The starting design was an 83-residue helical minibinder directed at an acetyltransferase domain-containing protein.

Target sequence: MGIVVRRITCREAWENPAWPKIVKEYGEDVRYPDLEPDPDYQEYLWLEIKGTLHSVGAFDDDRLVGFVNYVTTTIPHFKAKRLASSESLWVDLDYRKGGVGRALIEAAERFAKEDGCYGFYWGVKKGTRAEKLFEKVATPMNVLFWKKL

Starting sequence: MSEEELEKEAERLVEDILAAVFPHISELTEEEIESLAKNVAGMIKANPELYEFSKKYLEEILEKGDWESKKRERFVKAVLKYL

Here is the predicted structure of the unmutated complex.
């Protein structure tokens, strides 16, 4: 009926009929000079099995039209604070004006809070709609720079 | 889905899980192995169509395995315990 947003497994995402389209579109979104996306599916599953990686999907009926992966961790600099950090965020081009992205973000934050996370680091690509969204709802903390070694 | 297709899918699920876990198992404590096994059992139970074939395949793996790693064997035993 409408868009459903819920926790998913990595296998649920990879086995969705939309997955070939997702790989193509998301691969172009996250490409850096000298760094081609080449997902290690076994490591994604390992992190999921460990409880470190968590996935949220947005569905139009049975079709996956957006997802978020985030990892949870503690870092010694912030003693006793469990933190979530985005690993990926993707919304199908045909769905980017309908609030799916915000629904995914809000769901991931709710799930991370339920999992005991104190905060959520969101990494987004510069110059995207997601950057403008997060400037309104979160504190800009860091800039990431890429340098091939 | 035919029973043959379900059995192949269950074997693929189990193989994917073992391939994900086994490379890391030597660094885990017995307590961590037990915790992972509970998680894996939950993942298998979440696929009820595959449950019986997955359990059968794990039993076959345990029976026929030439276990160089006691931790790998312990993990498979623990998964079966929680199924």

The binder lay against the target with its first two helices. Its I17, V21, L36, V40 and M43 gathered around target I49, while A20, V21, H24 and L36 touched target W46. At the edge of this largely nonpolar patch, binder E9 and D16 formed salt bridges with target R11. All structures here were computed, as was every judgment of whether a substitution strengthened, weakened or maintained binding; nothing was measured.

## Trial 1

L36V/M43L was favored by the calculation and became the best design so far. The shorter V36 kept contact with target W46 and I49 but no longer reached K50, while L43 stayed on target I49 and added T9. Compact, branched side chains may fit this surface better, even though binder H24 lost its hydrogen bond to target W46.

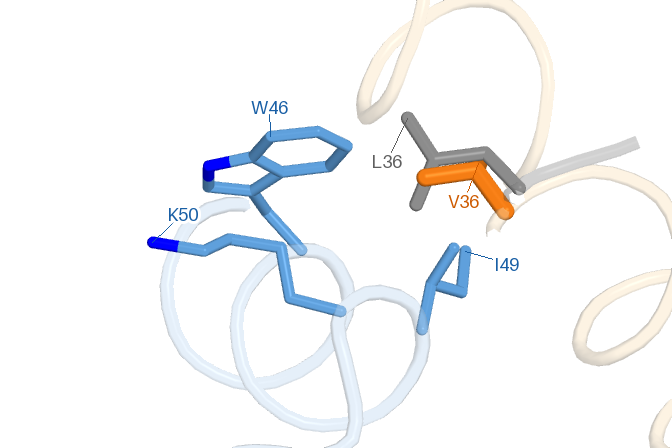
L36V beside target W46, I49 and K50, with the old side chain gray, the new one orange and target residues blue. These views use one predicted model apiece and draw its polar contacts as dashes; the text counts only contacts that most of the models share.

## Trial 2

With R12K/N47D/K64N, predicted affinity increased, and all three substitutions were carried forward. Binder R12 had paired with target E15 but also sat near the like-charged R11; K12 engaged neither. D47 replaced a hydrogen bond to target R11 with a salt bridge, although binder E9 lost its own. Position 64 made no lasting contact. Better charge matching around target R11 plausibly explains the gain.

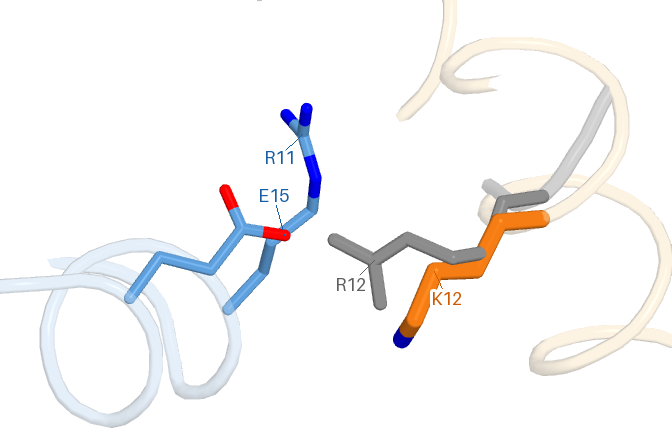
R12K with target R11 and E15.

## Trial 3

N39Q/V40L/L50V was strongly disfavored, and the calculation could no longer place the binder reliably. Binder N39 had hydrogen-bonded to the backbone of target I49, V40 had rested against its side chain, and L50 had only grazed target R11. Lengthening two residues beside target I49 may have crowded the site.

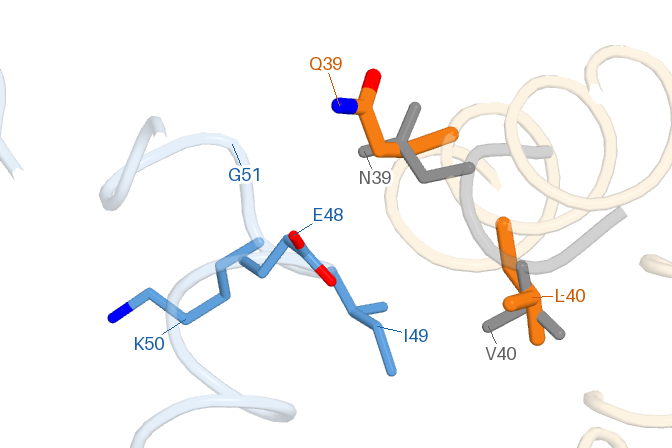
N39Q and V40L near target E48, I49, K50 and G51.

## Trial 4

Predicted affinity decreased with L13V/V36T/L50A. Binder V13 gained contact with target R11 and A50 fell out of reach, while T36 only brushed target W46 and I49. Binder L43 also lost its hold on target I49. Threonine resembles valine in shape but carries a hydroxyl, which probably suited this nonpolar patch less well.

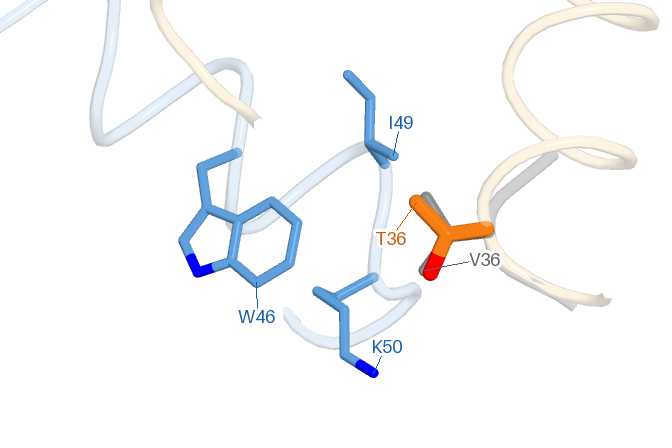
V36T beside target W46, I49 and K50.

## Trial 5

The calculation favored V40A/L58A, making it the best design so far. A40 touched target I49 only lightly, and position 58 had no lasting target contact. However, binder N39 now packed against target I49, and A20 gained a backbone hydrogen bond to target Q42. Removing bulk may have let the helices settle more snugly.

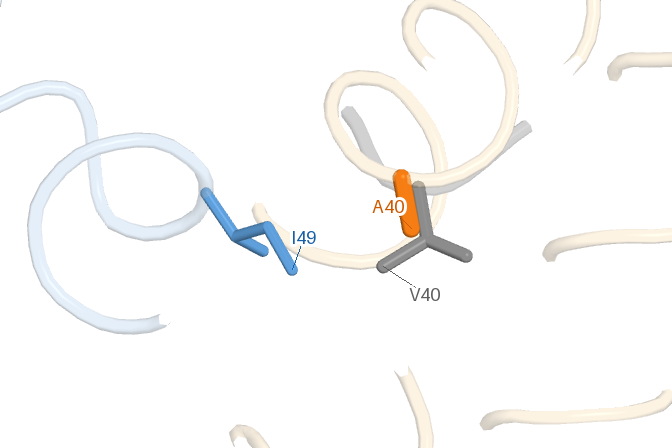
V40A next to target I49.

## Trial 6

L13W/I17R/A20Q caused a large decrease in predicted affinity and left no dependable binding arrangement. Binder I17 had lain against target I49, A20 against target L45 and W46, and L13 just within reach of target R11. Added bulk, charge and polarity were probably hard to accommodate in this close-fitting region.

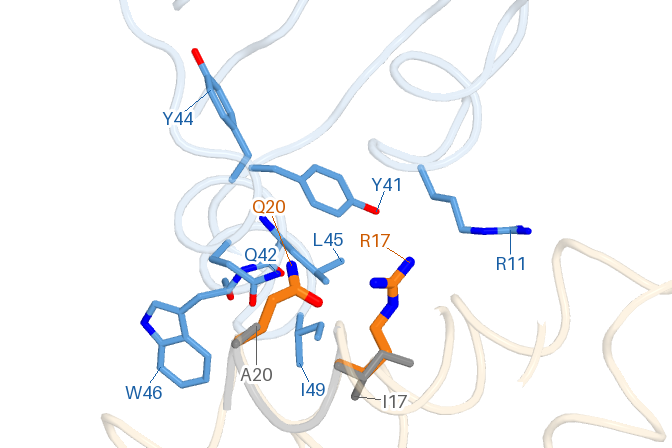
A20Q and I17R, overlaid on the earlier design's pose, with target R11, Y41, Q42, Y44, L45, W46 and I49.

## Trial 7

L6K/S54A/E59Q left predicted affinity essentially unchanged and was not kept. None of these positions held a contact with the target before or after. The hydrogen bond from binder H24 to target W46, regained in trial 2, disappeared again, suggesting that little depended on it.

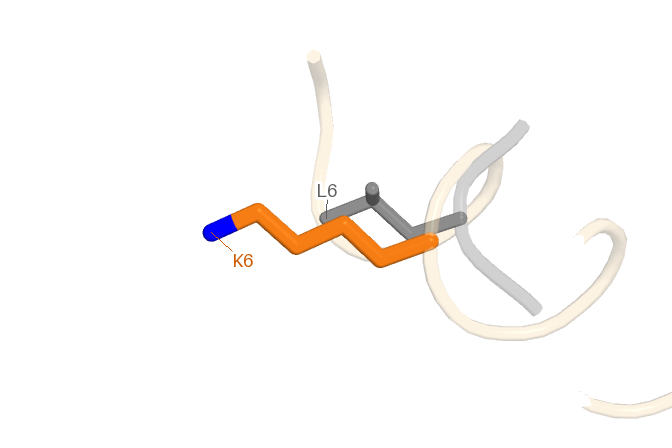
L6K, with no target residue near enough to draw.

## Trial 8

The calculation strongly disfavored A20I/L50F. I20 touched target L45 and W46, as alanine had, and added I49, but lost the backbone hydrogen bond to Q42. Binder D16 also left target Y41, and F50 made no lasting contact. Isoleucine may have wedged the helices apart despite its extra contact, although phenylalanine could also have disturbed the binder's fold.

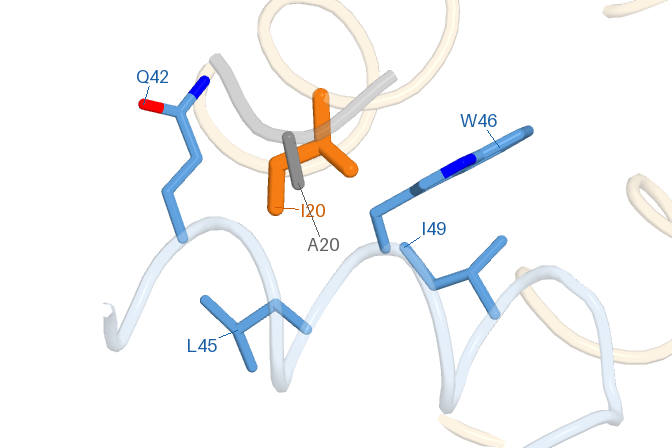
A20I among target Q42, L45, W46 and I49.

## Trial 9

E4A/Y82N was neither favored nor disfavored, and the best design so far stood. Both positions lay near the ends of the binder chain and had no sustained target contact in either form, consistent with the neutral result.

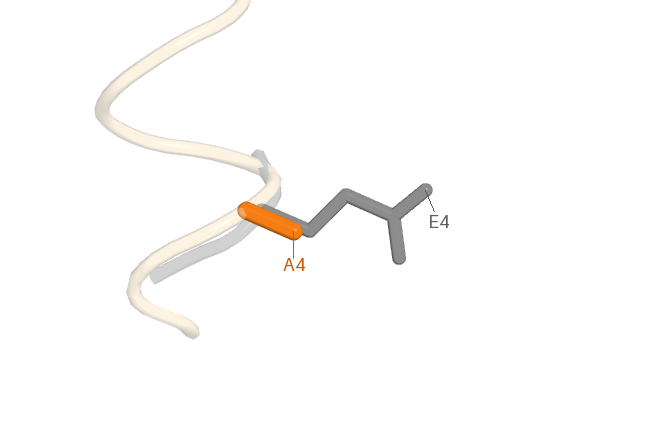
E4A, with no target residue within drawing range.

## Trial 10

Predicted affinity held about steady with S54A/E73K, which was not adopted. Neither position engaged the target. Binder A20 lost its backbone hydrogen bond to target Q42 at no evident cost, so losing that bond alone was unlikely to explain trial 8.

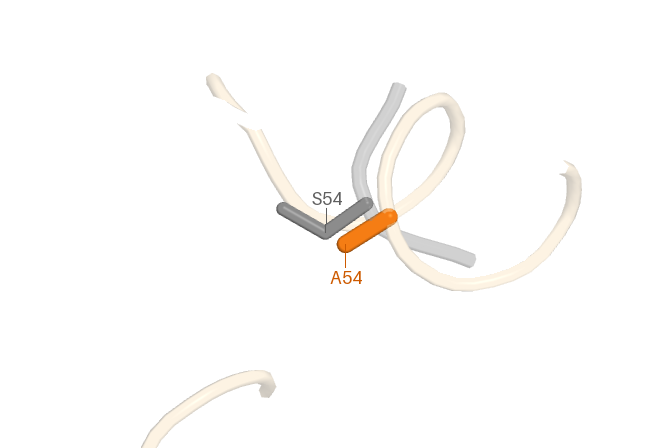
S54A, with no target residue close enough to show.

## Trial 11

N39Y/A46S/L50K was disfavored by the calculation. Y39 lay against target E48 and I49 but gave up asparagine's hydrogen bond to the I49 backbone. Binder K50 brought a positive charge near target R11, while S46 made no lasting contact. The missing bond, the repulsion or both could account for the decrease.

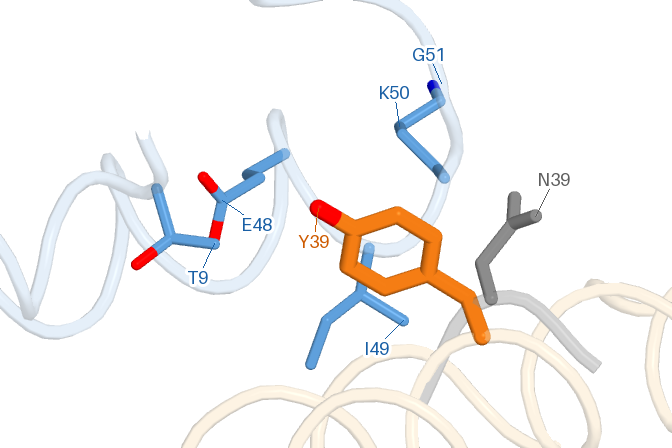
N39Y near target T9, E48, I49, K50 and G51.

## Trial 12

For L13S/I17R/A19Y, predicted affinity decreased sharply. R17 still reached target I49 but pressed its charge toward target R11. That arginine lost its salt bridge with binder D47 and paired with binder E9 and D16 instead. S13 and Y19, like their predecessors, only skimmed the target. I17R was the likeliest cause, although it was never tested alone.

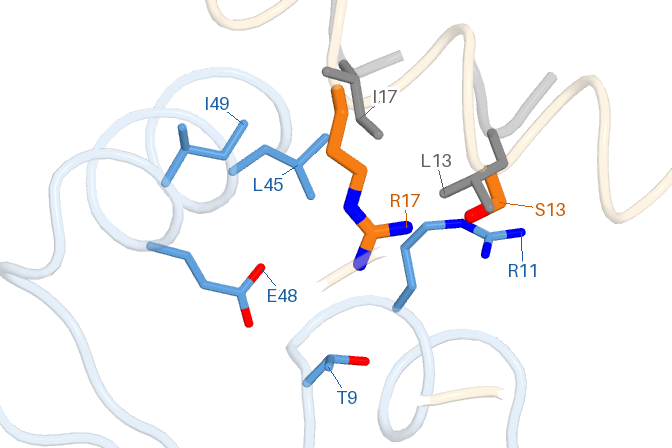
I17R and L13S with target T9, R11, L45, E48 and I49.

## Trial 13

L13M/R72K made no clear difference to predicted affinity and was set aside. M13 lay more fully against target R11 than leucine had, while position 72 remained out of contact. Position 13 thus tolerated another flexible nonpolar residue, but the added contact brought no apparent benefit.

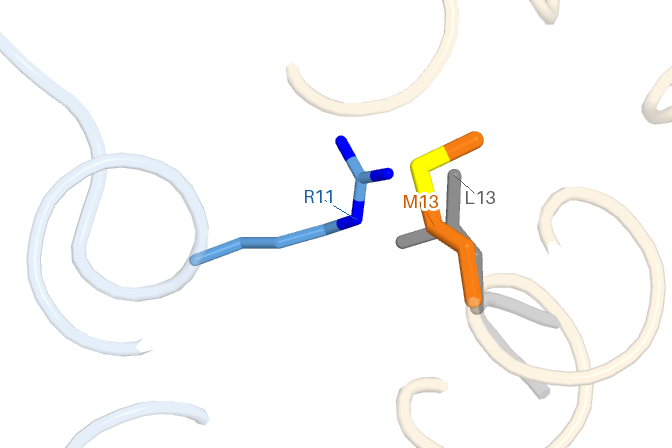
L13M beside target R11.

## Trial 14

A decrease in predicted affinity followed E9K/L13I/D16Y. K9 turned a like-charge encounter with target E15 into a salt bridge, and I13 rested against target R11. Binder D16, however, had contacted target Y41 and hydrogen-bonded to Q42, whereas Y16 merely grazed target L45. Losing aspartate's interactions may have outweighed the new charge pair.

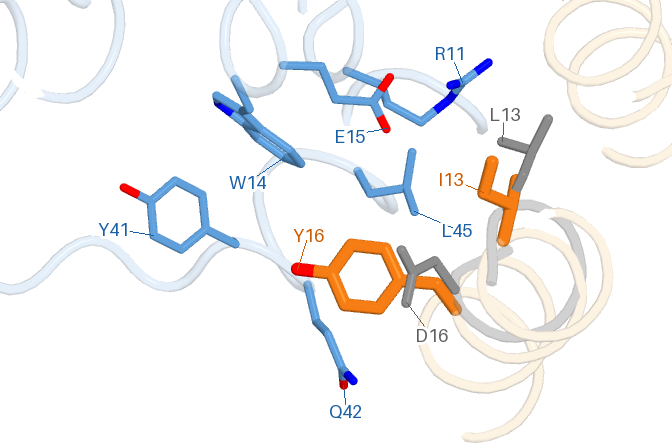
D16Y and L13I with target R11, W14, E15, Y41, Q42 and L45.

## Trial 15

The calculation was indifferent to D47E/S54T, so it was not carried forward. E47 preserved the salt bridge with target R11 and added some packing, and binder E9 also paired with that arginine. T54 made no lasting contact. Either acidic side chain appeared adequate at position 47.

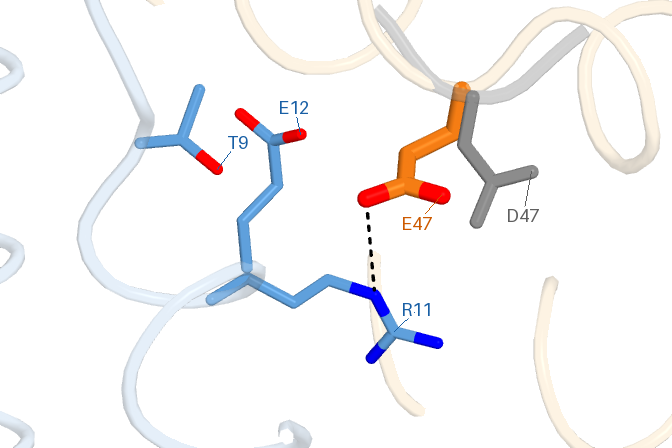
D47E near target T9, R11 and E12.

## Trial 16

H24A/A40V/L43R was heavily disfavored, with no credible placement on the target. It removed the binder's histidine ring from target W46 and put arginine where leucine had covered target T9 and I49. Valine at position 40 had been compatible with earlier designs, so the other two substitutions were the stronger suspects.

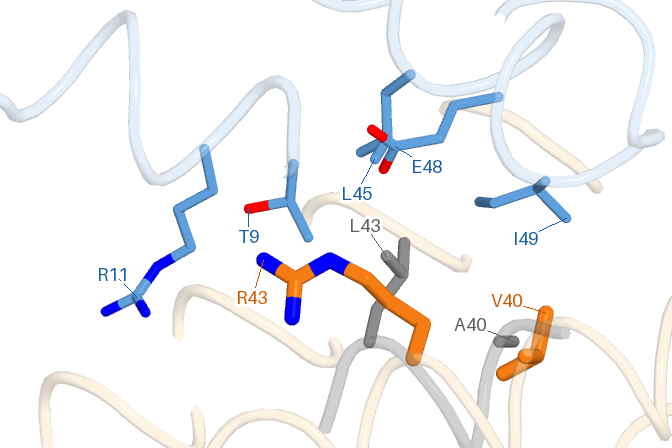
L43R and A40V with target T9, R11, L45, E48 and I49.

## Trial 17

H24I/A46L decreased predicted affinity. I24 still touched target W46 but lacked histidine's hydrogen bond, while binder L46 came lightly against target T9. Since that bond had proved dispensable in trial 7, the loss of the flat ring or the added bulk at position 46 may have mattered more.

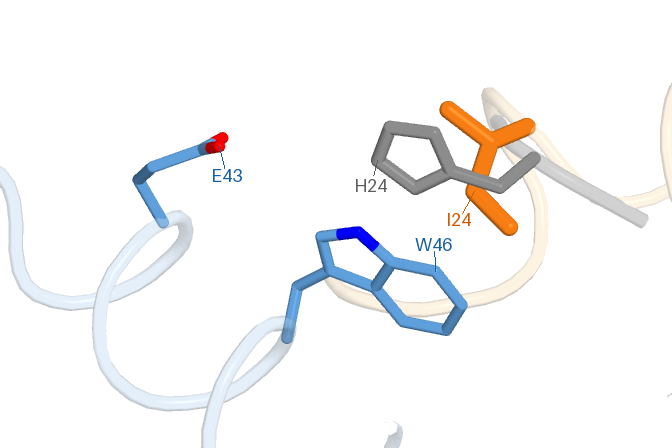
H24I beside target E43 and W46.

## The final design and the target's preferences

The best design overall came from trial 5 and carried R12K/L36V/V40A/M43L/N47D/L58A/K64N. The calculation strongly favored it over the start and modelled its interface with confidence.

Final sequence: MSEEELEKEAEKLVEDILAAVFPHISELTEEEIESVAKNAAGLIKADPELYEFSKKYAEEILENGDWESKKRERFVKAVLKYL

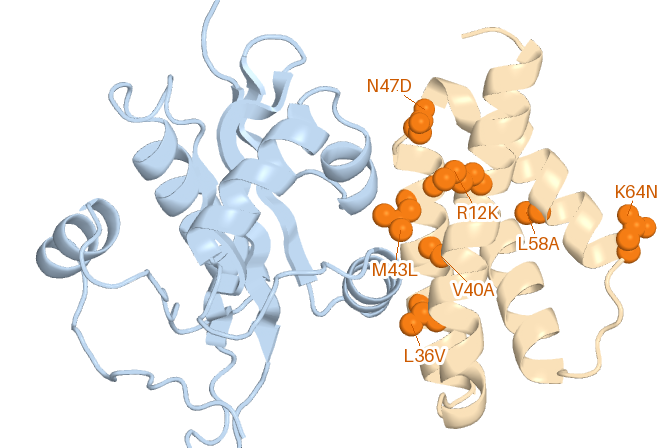
The final complex, with the target pale blue, the binder pale orange and side chains that differ from the start as orange spheres.

The predictions favor a close-fitting nonpolar cover for target W46 and I49, supplied by binder I17, V21, L28, V36 and L43, with small alanines at 20 and 40. Around it, they favor H24 against target W46, N39 bonded to the backbone of target I49, D16 beside target Y41 and Q42, and an acidic residue at 47 facing target R11.

They argue against bulk at binder positions 20 and 39, polar or charged groups at 17, 36 and 43, and positive charge near target R11. Every variant replacing binder L50 was also disfavored, so leucine is the safer choice there, while the neutral trials suggest freedom at several positions away from the interface. Because substitutions always came in groups, these preferences for individual positions remain inferences.